Q: What surface of the target, a VapC45 PIN-like domain protein from Pseudomonadota, does this minibinder cover?

A: A patch toward the C-terminus, made up of a helix bearing both charged and hydrophobic side chains, the loop after it, and an exposed strand edge. All structures and binding effects here are a model's predictions, presumably reasonable, but not measurements.

Q: The target sequence is: MKVFVDHNISPHLARGLHCILAPEGHTVTALEDKFDRGVADATWIGQLGREGGWWVLTDDHRIKTRPPERAAWRAANMRGLFLAKGWRTLSTVTKAGRLLLSWSKFVDIDRVTTGAAMYEVPIGFNTGLRQLPF

The starting binder, our first template, is: GKDTRTLTIEVDGKDVIITFDKNDKIVAAKQDKDTRKKLLANKNVKGVSSADFFKGADSKGEQKAASDKYLAAVAKVDPAAAAKRKALFDAVLN

Here is the predicted structure of the unmutated complex.
Amino acid sequence: MKVFVDHNISPHLARGLHCILAPEGHTVTALEDKFDRGVADATWIGQLGREGGWWVLTDDHRIKTRPPERAAWRAANMRGLFLAKGWRTLSTVTKAGRLLLSWSKFVDIDRVTTGAAMYEVPIGFNTGLRQLPF
Amino acid sequence: GKDTRTLTIEVDGKDVIITFDKNDKIVAAKQDKDTRKKLLANKNVKGVSSADFFKGADSKGEQKAASDKYLAAVAKVDPAAAAKRKALFDAVLN
């Protein structure tokens, strides 16, 4: 599973997840390790769409509410995991632990998701995922 | 014991429960009738809109016919996506 982590989430978190998950065949890439930090959302959405196979992990819900970003997402067939509101108050360590515990759920949602999609990841790691309209 | 696991997806306030076997194959899907329509109609792949194919498909038989046409269109642009979609749609429509 290839996962791109936007700049609102710590690049240290992304790199740590990658180190743990890479032996199992997953990739976790921080935005700043692939793009200039000031890159526009439409630019990285478009590039990831052309590459294919990416999921986006983000807590920036503005992507789903702004018409240009929604259009870019649909055109790119992008798939996203949007952290629910309660995740923002968690430490990087706690976020990392909960994401690792949730990872099998992300792999399973990947098995059933092939086109443009947005899912919300609730704060509880033993819960399902919520499909987001856009 | 049976080696299965589940994934729960909440769609518009209702749960869809997908069951996988130990080989990661979809073996069951549980959803209500209204959730099935929403799940089927929100599956775009590379400009192929599932909503367009499922428009007006209200019965399970109509949805199965629409599914076959949609999957054939997807297979022309992304055969791997068509295969993934077929497994889910078969589980949901059977």

Round one is Q31M+K43F. The binder's Gln31 has no lasting target contact, and its Lys43 grazes the target's Tyr119 and Gln131. Does the variant hold on as well as before?

A: Yes, and it is predicted to do even better, so it becomes the template. Neither new side chain keeps a steady contact, though the binder's Lys84 gains a hydrogen bond to the backbone of target Thr113. The contacts offer no clear cause, and neither mutation can be credited alone.

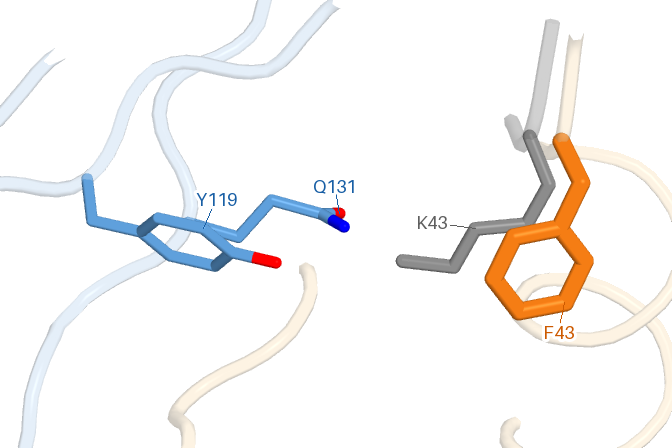
K43F beside target Tyr119 and Gln131, with the old side chain gray, the new one orange and target residues blue. Each close-up shows one of several predicted models, with close polar atoms joined by dashes; a bond that most other predictions lack is treated as absent in the text.

Q: The binder's Asp24, in a loop, rests against target Arg111 and forms a salt bridge with it. Does D24P impair binding?

A: Yes, predicted binding is impaired, and the template stays. Proline still touches Arg111 but has no charge, so the lost salt bridge is the likely cost.

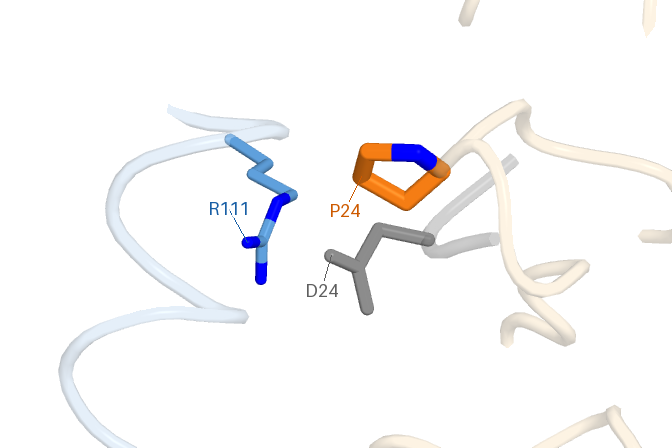
D24P with target Arg111.

Q: In the binder's third helix, Arg85 lies against target Thr114 and hydrogen-bonds to it and to the backbone of target Val112. Is R85Q worth it?

A: Probably, yes. A gain is predicted, and R85Q is carried forward. Glutamine stays against Thr114 without those hydrogen bonds, while the binder's Asn42 settles against target Gln131. Shedding a positive charge may suit this arginine-rich surface, but that is a guess.

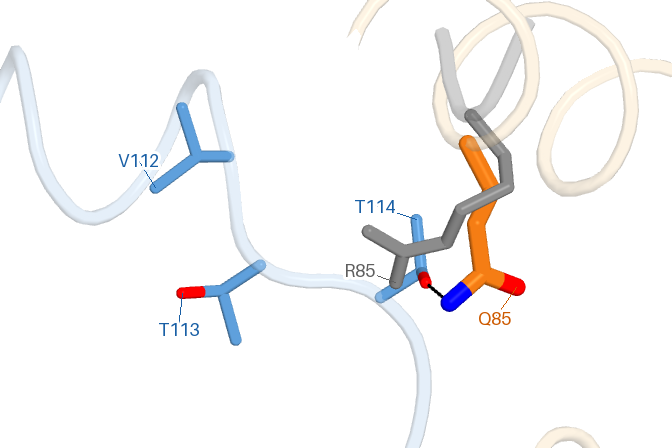
R85Q with target Val112, Thr113 and Thr114.

Q: That loop residue, Asn42, also hydrogen-bonds to target Gln131. How does N42D compare with the template?

A: It probably matches it, and is not adopted. Aspartate keeps the hydrogen bond with less close contact, suggesting that either side chain can serve as an acceptor here.

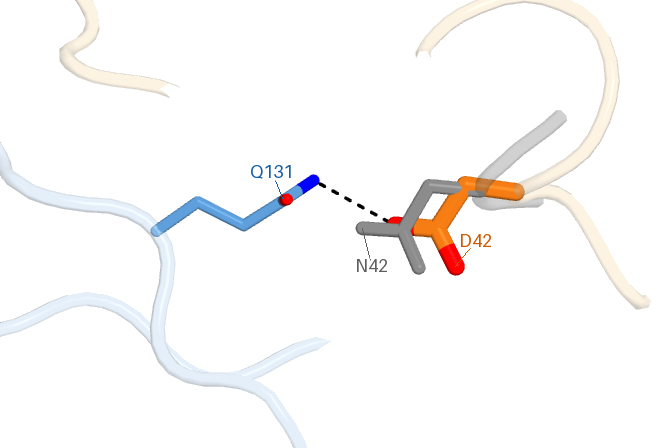
N42D with target Gln131.

Q: On the binder's second strand, Phe20 sits against Asp108, Arg111 and Val112 of the target helix. Does F20H preserve the grip?

A: No, the predicted grip is far weaker. Histidine keeps contact with Asp108 alone. The smaller, more polar ring is probably a poor cover for the valine and the hydrocarbon stretch of the arginine.

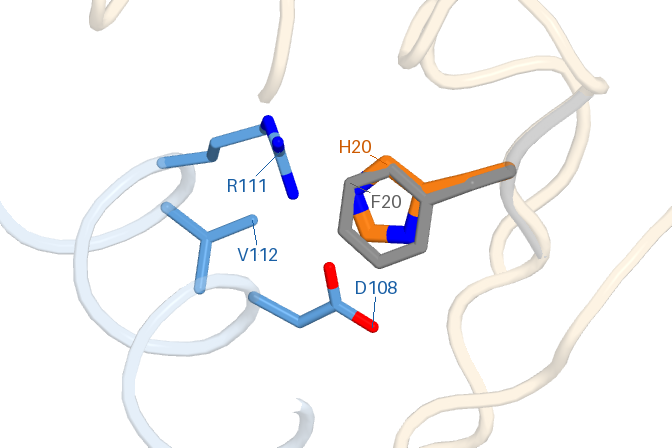
F20H with target Asp108, Arg111 and Val112.

Q: Next is K2P+K25E+K46A, all in binder loops. Lys2 and Lys25 have no steady target contact, and Lys46 hydrogen-bonds through its backbone to target Asn77. Does this harm binding?

A: No, it improves predicted binding and becomes the template. Pro2 and Glu25 make no steady contact either, and Ala46 only brushes Asn77. Lower positive charge might help, but the contacts don't explain the gain or single out a mutation.

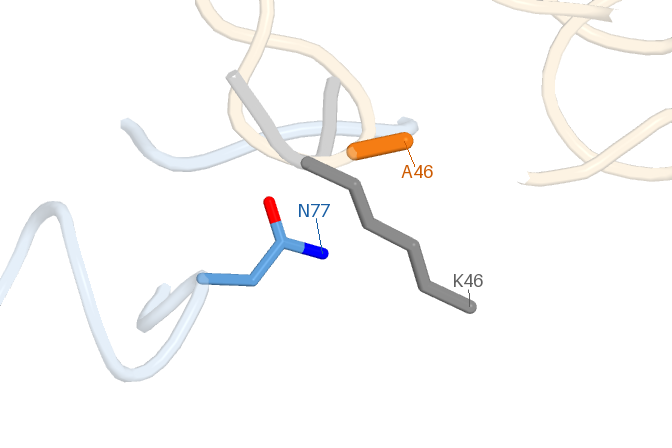
K46A with target Asn77.

Q: The binder's Asn44 makes a backbone hydrogen bond with target Ala116, and its Val45 touches target Thr114. Its Lys84 hydrogen-bonds to the backbone of target Asp110 and Thr113, and leans on Arg111 and Thr114. Is N44I+V45Q+K84F worthwhile?

A: Probably not; predicted binding falls sharply, and the binder can no longer be placed reliably. Phenylalanine cannot donate the lysine's hydrogen bonds, but the two loop mutations may matter as much.

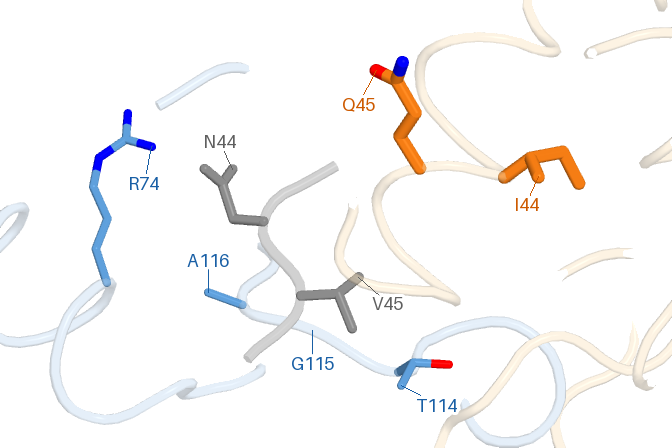
N44I and V45Q laid onto the earlier pose, with target Arg74, Thr114, Gly115 and Ala116.

Q: On the binder's first strand, Leu7 nestles against target Asp108 and Ile109, and Val11 against target Gln131, which the binder's Leu39 just grazes. How does L7K+V11Q+L39N measure up?

A: It probably falls far short of the template, and no trustworthy binding position emerges. Each mutation makes a hydrophobic side chain polar, which could disturb the interface, the binder's fold, or both.

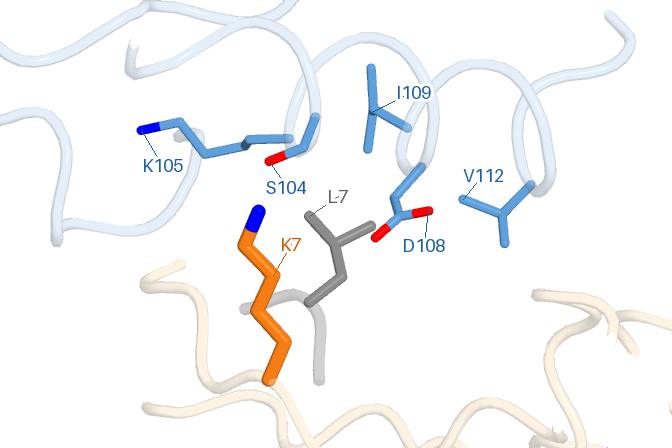
L7K laid onto the earlier pose, with target Lys105, Asp108, Ile109 and Val112.

Q: The binder's Arg5 forms a salt bridge with target Asp108, close to the like-charged Arg111, while Leu7 contacts target Asp108 and Ile109. Does R5Q+L7F hold on as well as the template?

A: No, it is expected to hold on far less well, with no dependable placement. Glutamine gives up the charge pairing, and phenylalanine may fit the leucine's space badly. Their effects can't be separated.

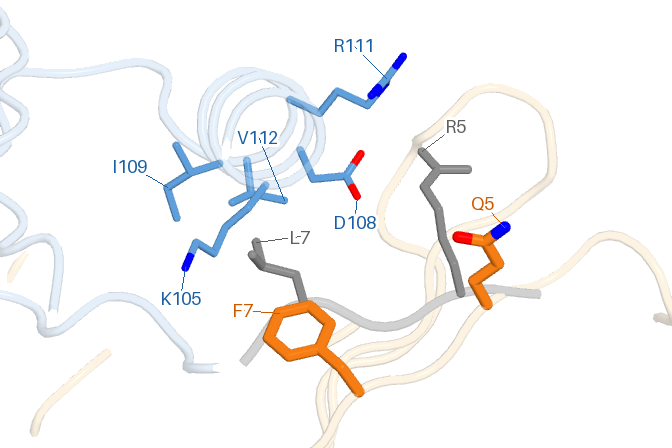
R5Q+L7F laid onto the earlier pose, with target Lys105, Asp108, Ile109, Arg111 and Val112.

Q: Take that Arg5 alone, with its bridge to target Asp108. Does R5K impair binding?

A: Yes, according to the prediction. Lysine keeps the salt bridge and lies against Asp108, but the binder's Leu88 loses contact with target Val112. Charge alone seems insufficient; arginine's reach and broad tip may seat the binder better.

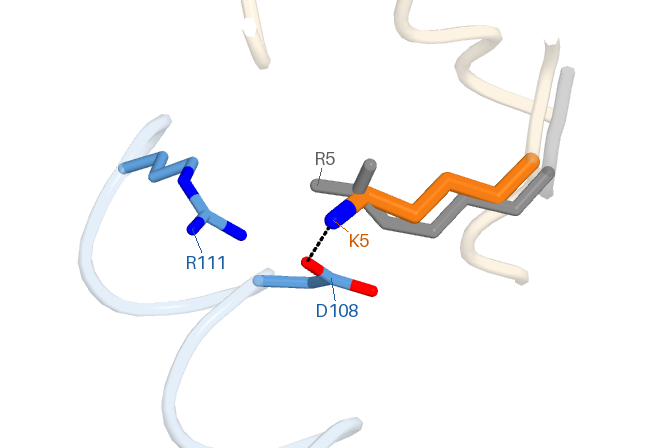
R5K with target Asp108 and Arg111.

Q: The binder's Ala46 brushes target Asn77, and its Ala75, in the second helix, has no steady target contact. Is A46G+A75K worth making?

A: Not for binding; no change is expected, so the template stands. Gly46 restores the backbone hydrogen bond to Asn77 and Lys75 makes no lasting contact. That bond appears to count for little.

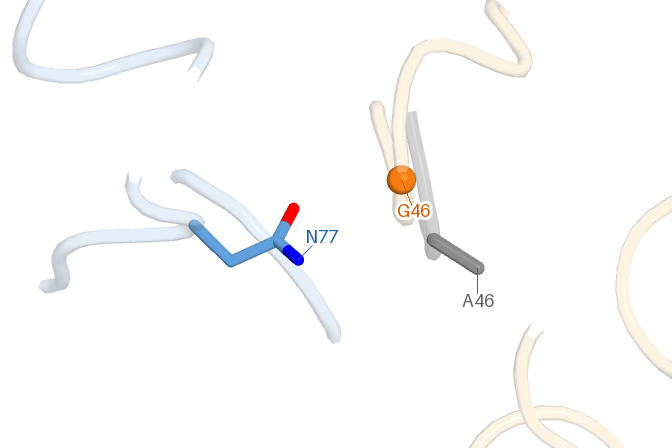
A46G with target Asn77.

Q: Now L7E+N44H. The binder's Leu7 touches target Asp108 and Ile109, and its Asn44 pairs by backbone with target Ala116. How does the variant compare?

A: It probably underperforms the template. His44 keeps the backbone bond and adds contact with target Arg74, Ala116 and Phe134. Glu7, however, leaves Ile109 and sits against Lys105 and the like-charged Asp108. The binder's Thr8 also loses its backbone bond to target Leu129, and Lys84 its bond to target Asp110. Repulsion and lost hydrophobic contact at position 7 are plausible causes, though not isolated.

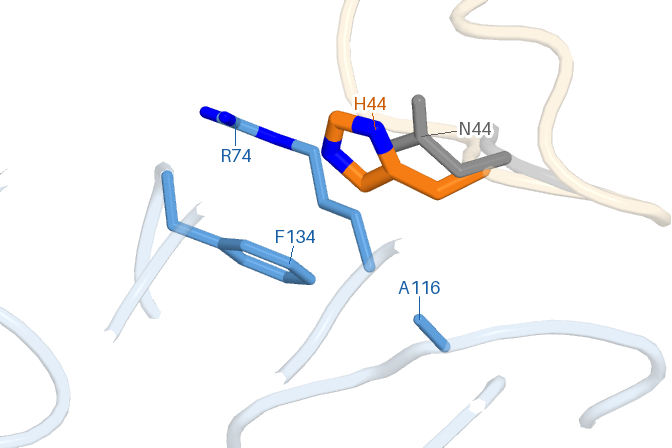
N44H with target Arg74, Ala116 and Phe134.

Q: The binder's Glu10 makes backbone hydrogen bonds with target Leu129 and Gln131 and a salt bridge with Arg130. Its Leu39 grazes target Gln131. Does E10K+L39F hold on as well?

A: Yes, about as well in the prediction, and the template is unchanged. Lys10 loses the salt bridge but keeps the backbone bonds, and Phe39 makes fuller contact with Gln131. Either the strand pairing matters more than the charge, or the new contacts compensate.

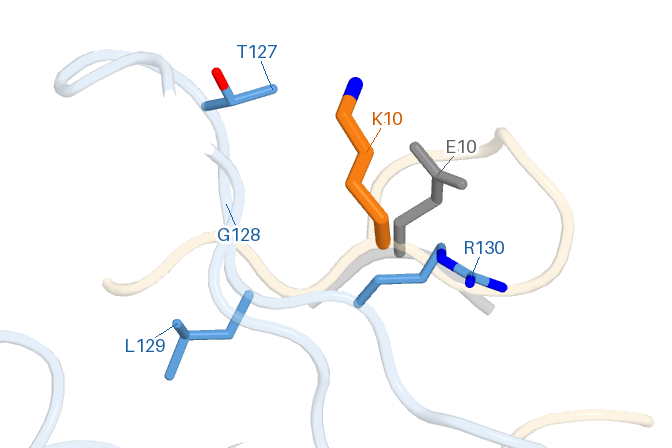
E10K with target Thr127, Gly128, Leu129 and Arg130.

Q: The binder's Ile9 rests on target Ile109, and its Lys84 bonds to the backbone of target Asp110 and Thr113. Does I9L+K84S weaken binding?

A: Yes, weaker binding is predicted. Leu9 shifts from Ile109 to target Tyr119, Leu129 and Gln131, while Ser84 touches only Thr114. Serine is probably too short to reach the backbone at the end of the target helix, but either mutation could be responsible.

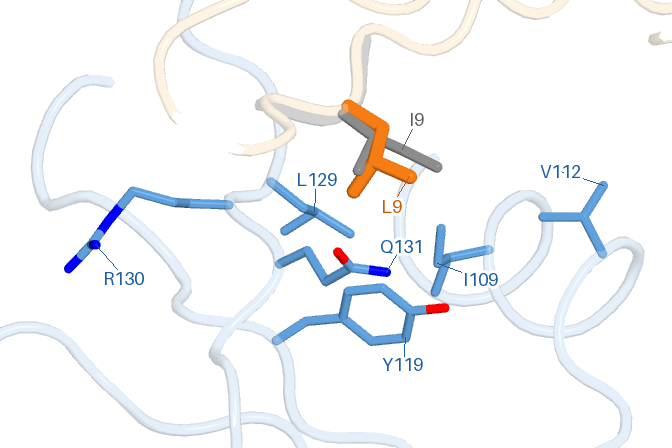
I9L with target Ile109, Val112, Tyr119, Leu129, Arg130 and Gln131.

Q: What about I9R+I26L+K84E? Ile9 and Lys84 have those same contacts, and the binder's Ile26 lies on target Val112. Worth it?

A: Not for binding; about the same result is expected, and it isn't kept. The binder is modelled in a different pose, though. Arg9 meets target Ile20 and Leu100, Leu26 meets target His12, Arg15 and Gly16, and Glu84 forms a salt bridge with that Arg15. The tie therefore doesn't show that the original site tolerates these mutations.

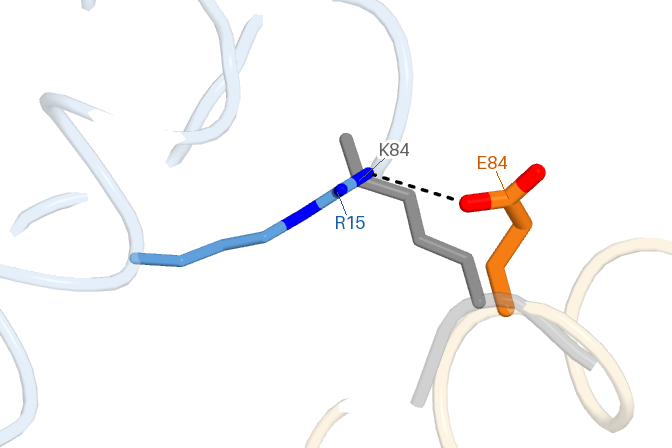
K84E with target Arg15, the old binder laid onto the new pose.

Q: How does L7N alone compare, replacing the binder leucine that sits on target Asp108 and Ile109?

A: It probably does far worse than the template, and the prediction settles on no reliable pose. Asparagine is close to leucine in size but polar, so lost hydrophobic contact is the likely reason. Every variant replacing Leu7 fares worse, even with hydrophobic phenylalanine, so shape may matter too, but only this one changes nothing else.

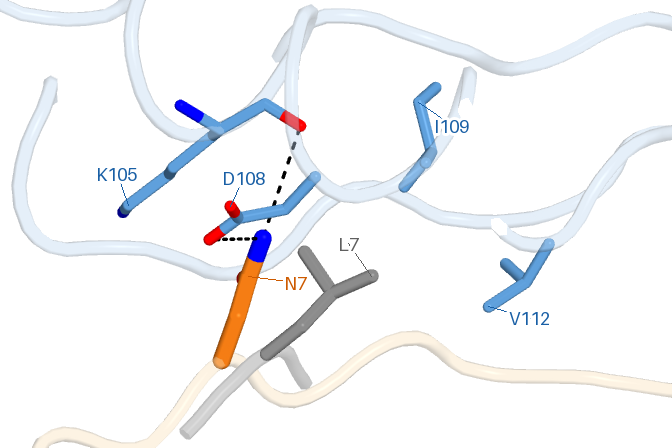
L7N with target Lys105, Asp108, Ile109 and Val112.

Q: Which design comes out best overall?

A: The one carrying Q31M+K43F, R85Q and K2P+K25E+K46A. It is predicted to bind far better than the start, with a confidently modelled interface.

Its sequence is: GPDTRTLTIEVDGKDVIITFDKNDEIVAAKMDKDTRKKLLANFNVAGVSSADFFKGADSKGEQKAASDKYLAAVAKVDPAAAAKQKALFDAVLN

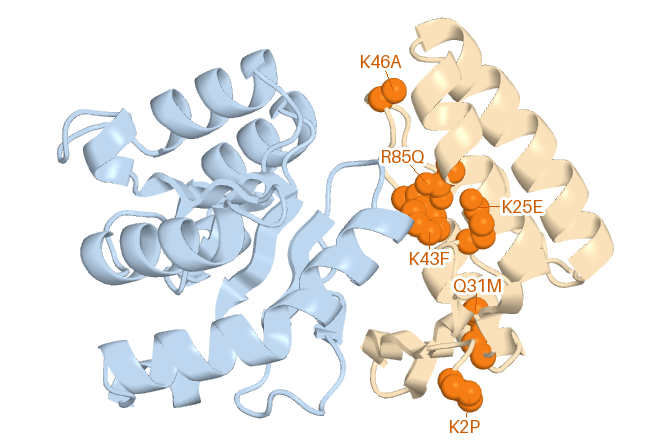
The final complex, with the target pale blue, the binder pale orange and side chains that differ from the start as orange spheres.

Q: So what does this target want from a binder?

A: The predictions favor hydrophobic cover for the target helix, above all binder Leu7 against Ile109 and Phe20 against Arg111 and Val112, with Ile9, Ile18, Ile26 and Leu88 around them. Flanking these, they favor arginine at binder position 5 for target Asp108 and aspartate at 24 for target Arg111.

The binder's Thr8 and Glu10 pair by backbone with target Leu129 and Gln131, and the charge at 10 seems negotiable. A long hydrogen-bond donor such as lysine appears to suit binder position 84, though it is never changed alone.

Every gain accompanies the removal of lysine or arginine at or beyond the rim of the interface, for reasons that remain uncertain. The predictions argue against polar residues at binder positions 7 and 20, replacing Arg5 even with lysine, and giving up the salt bridge at 24.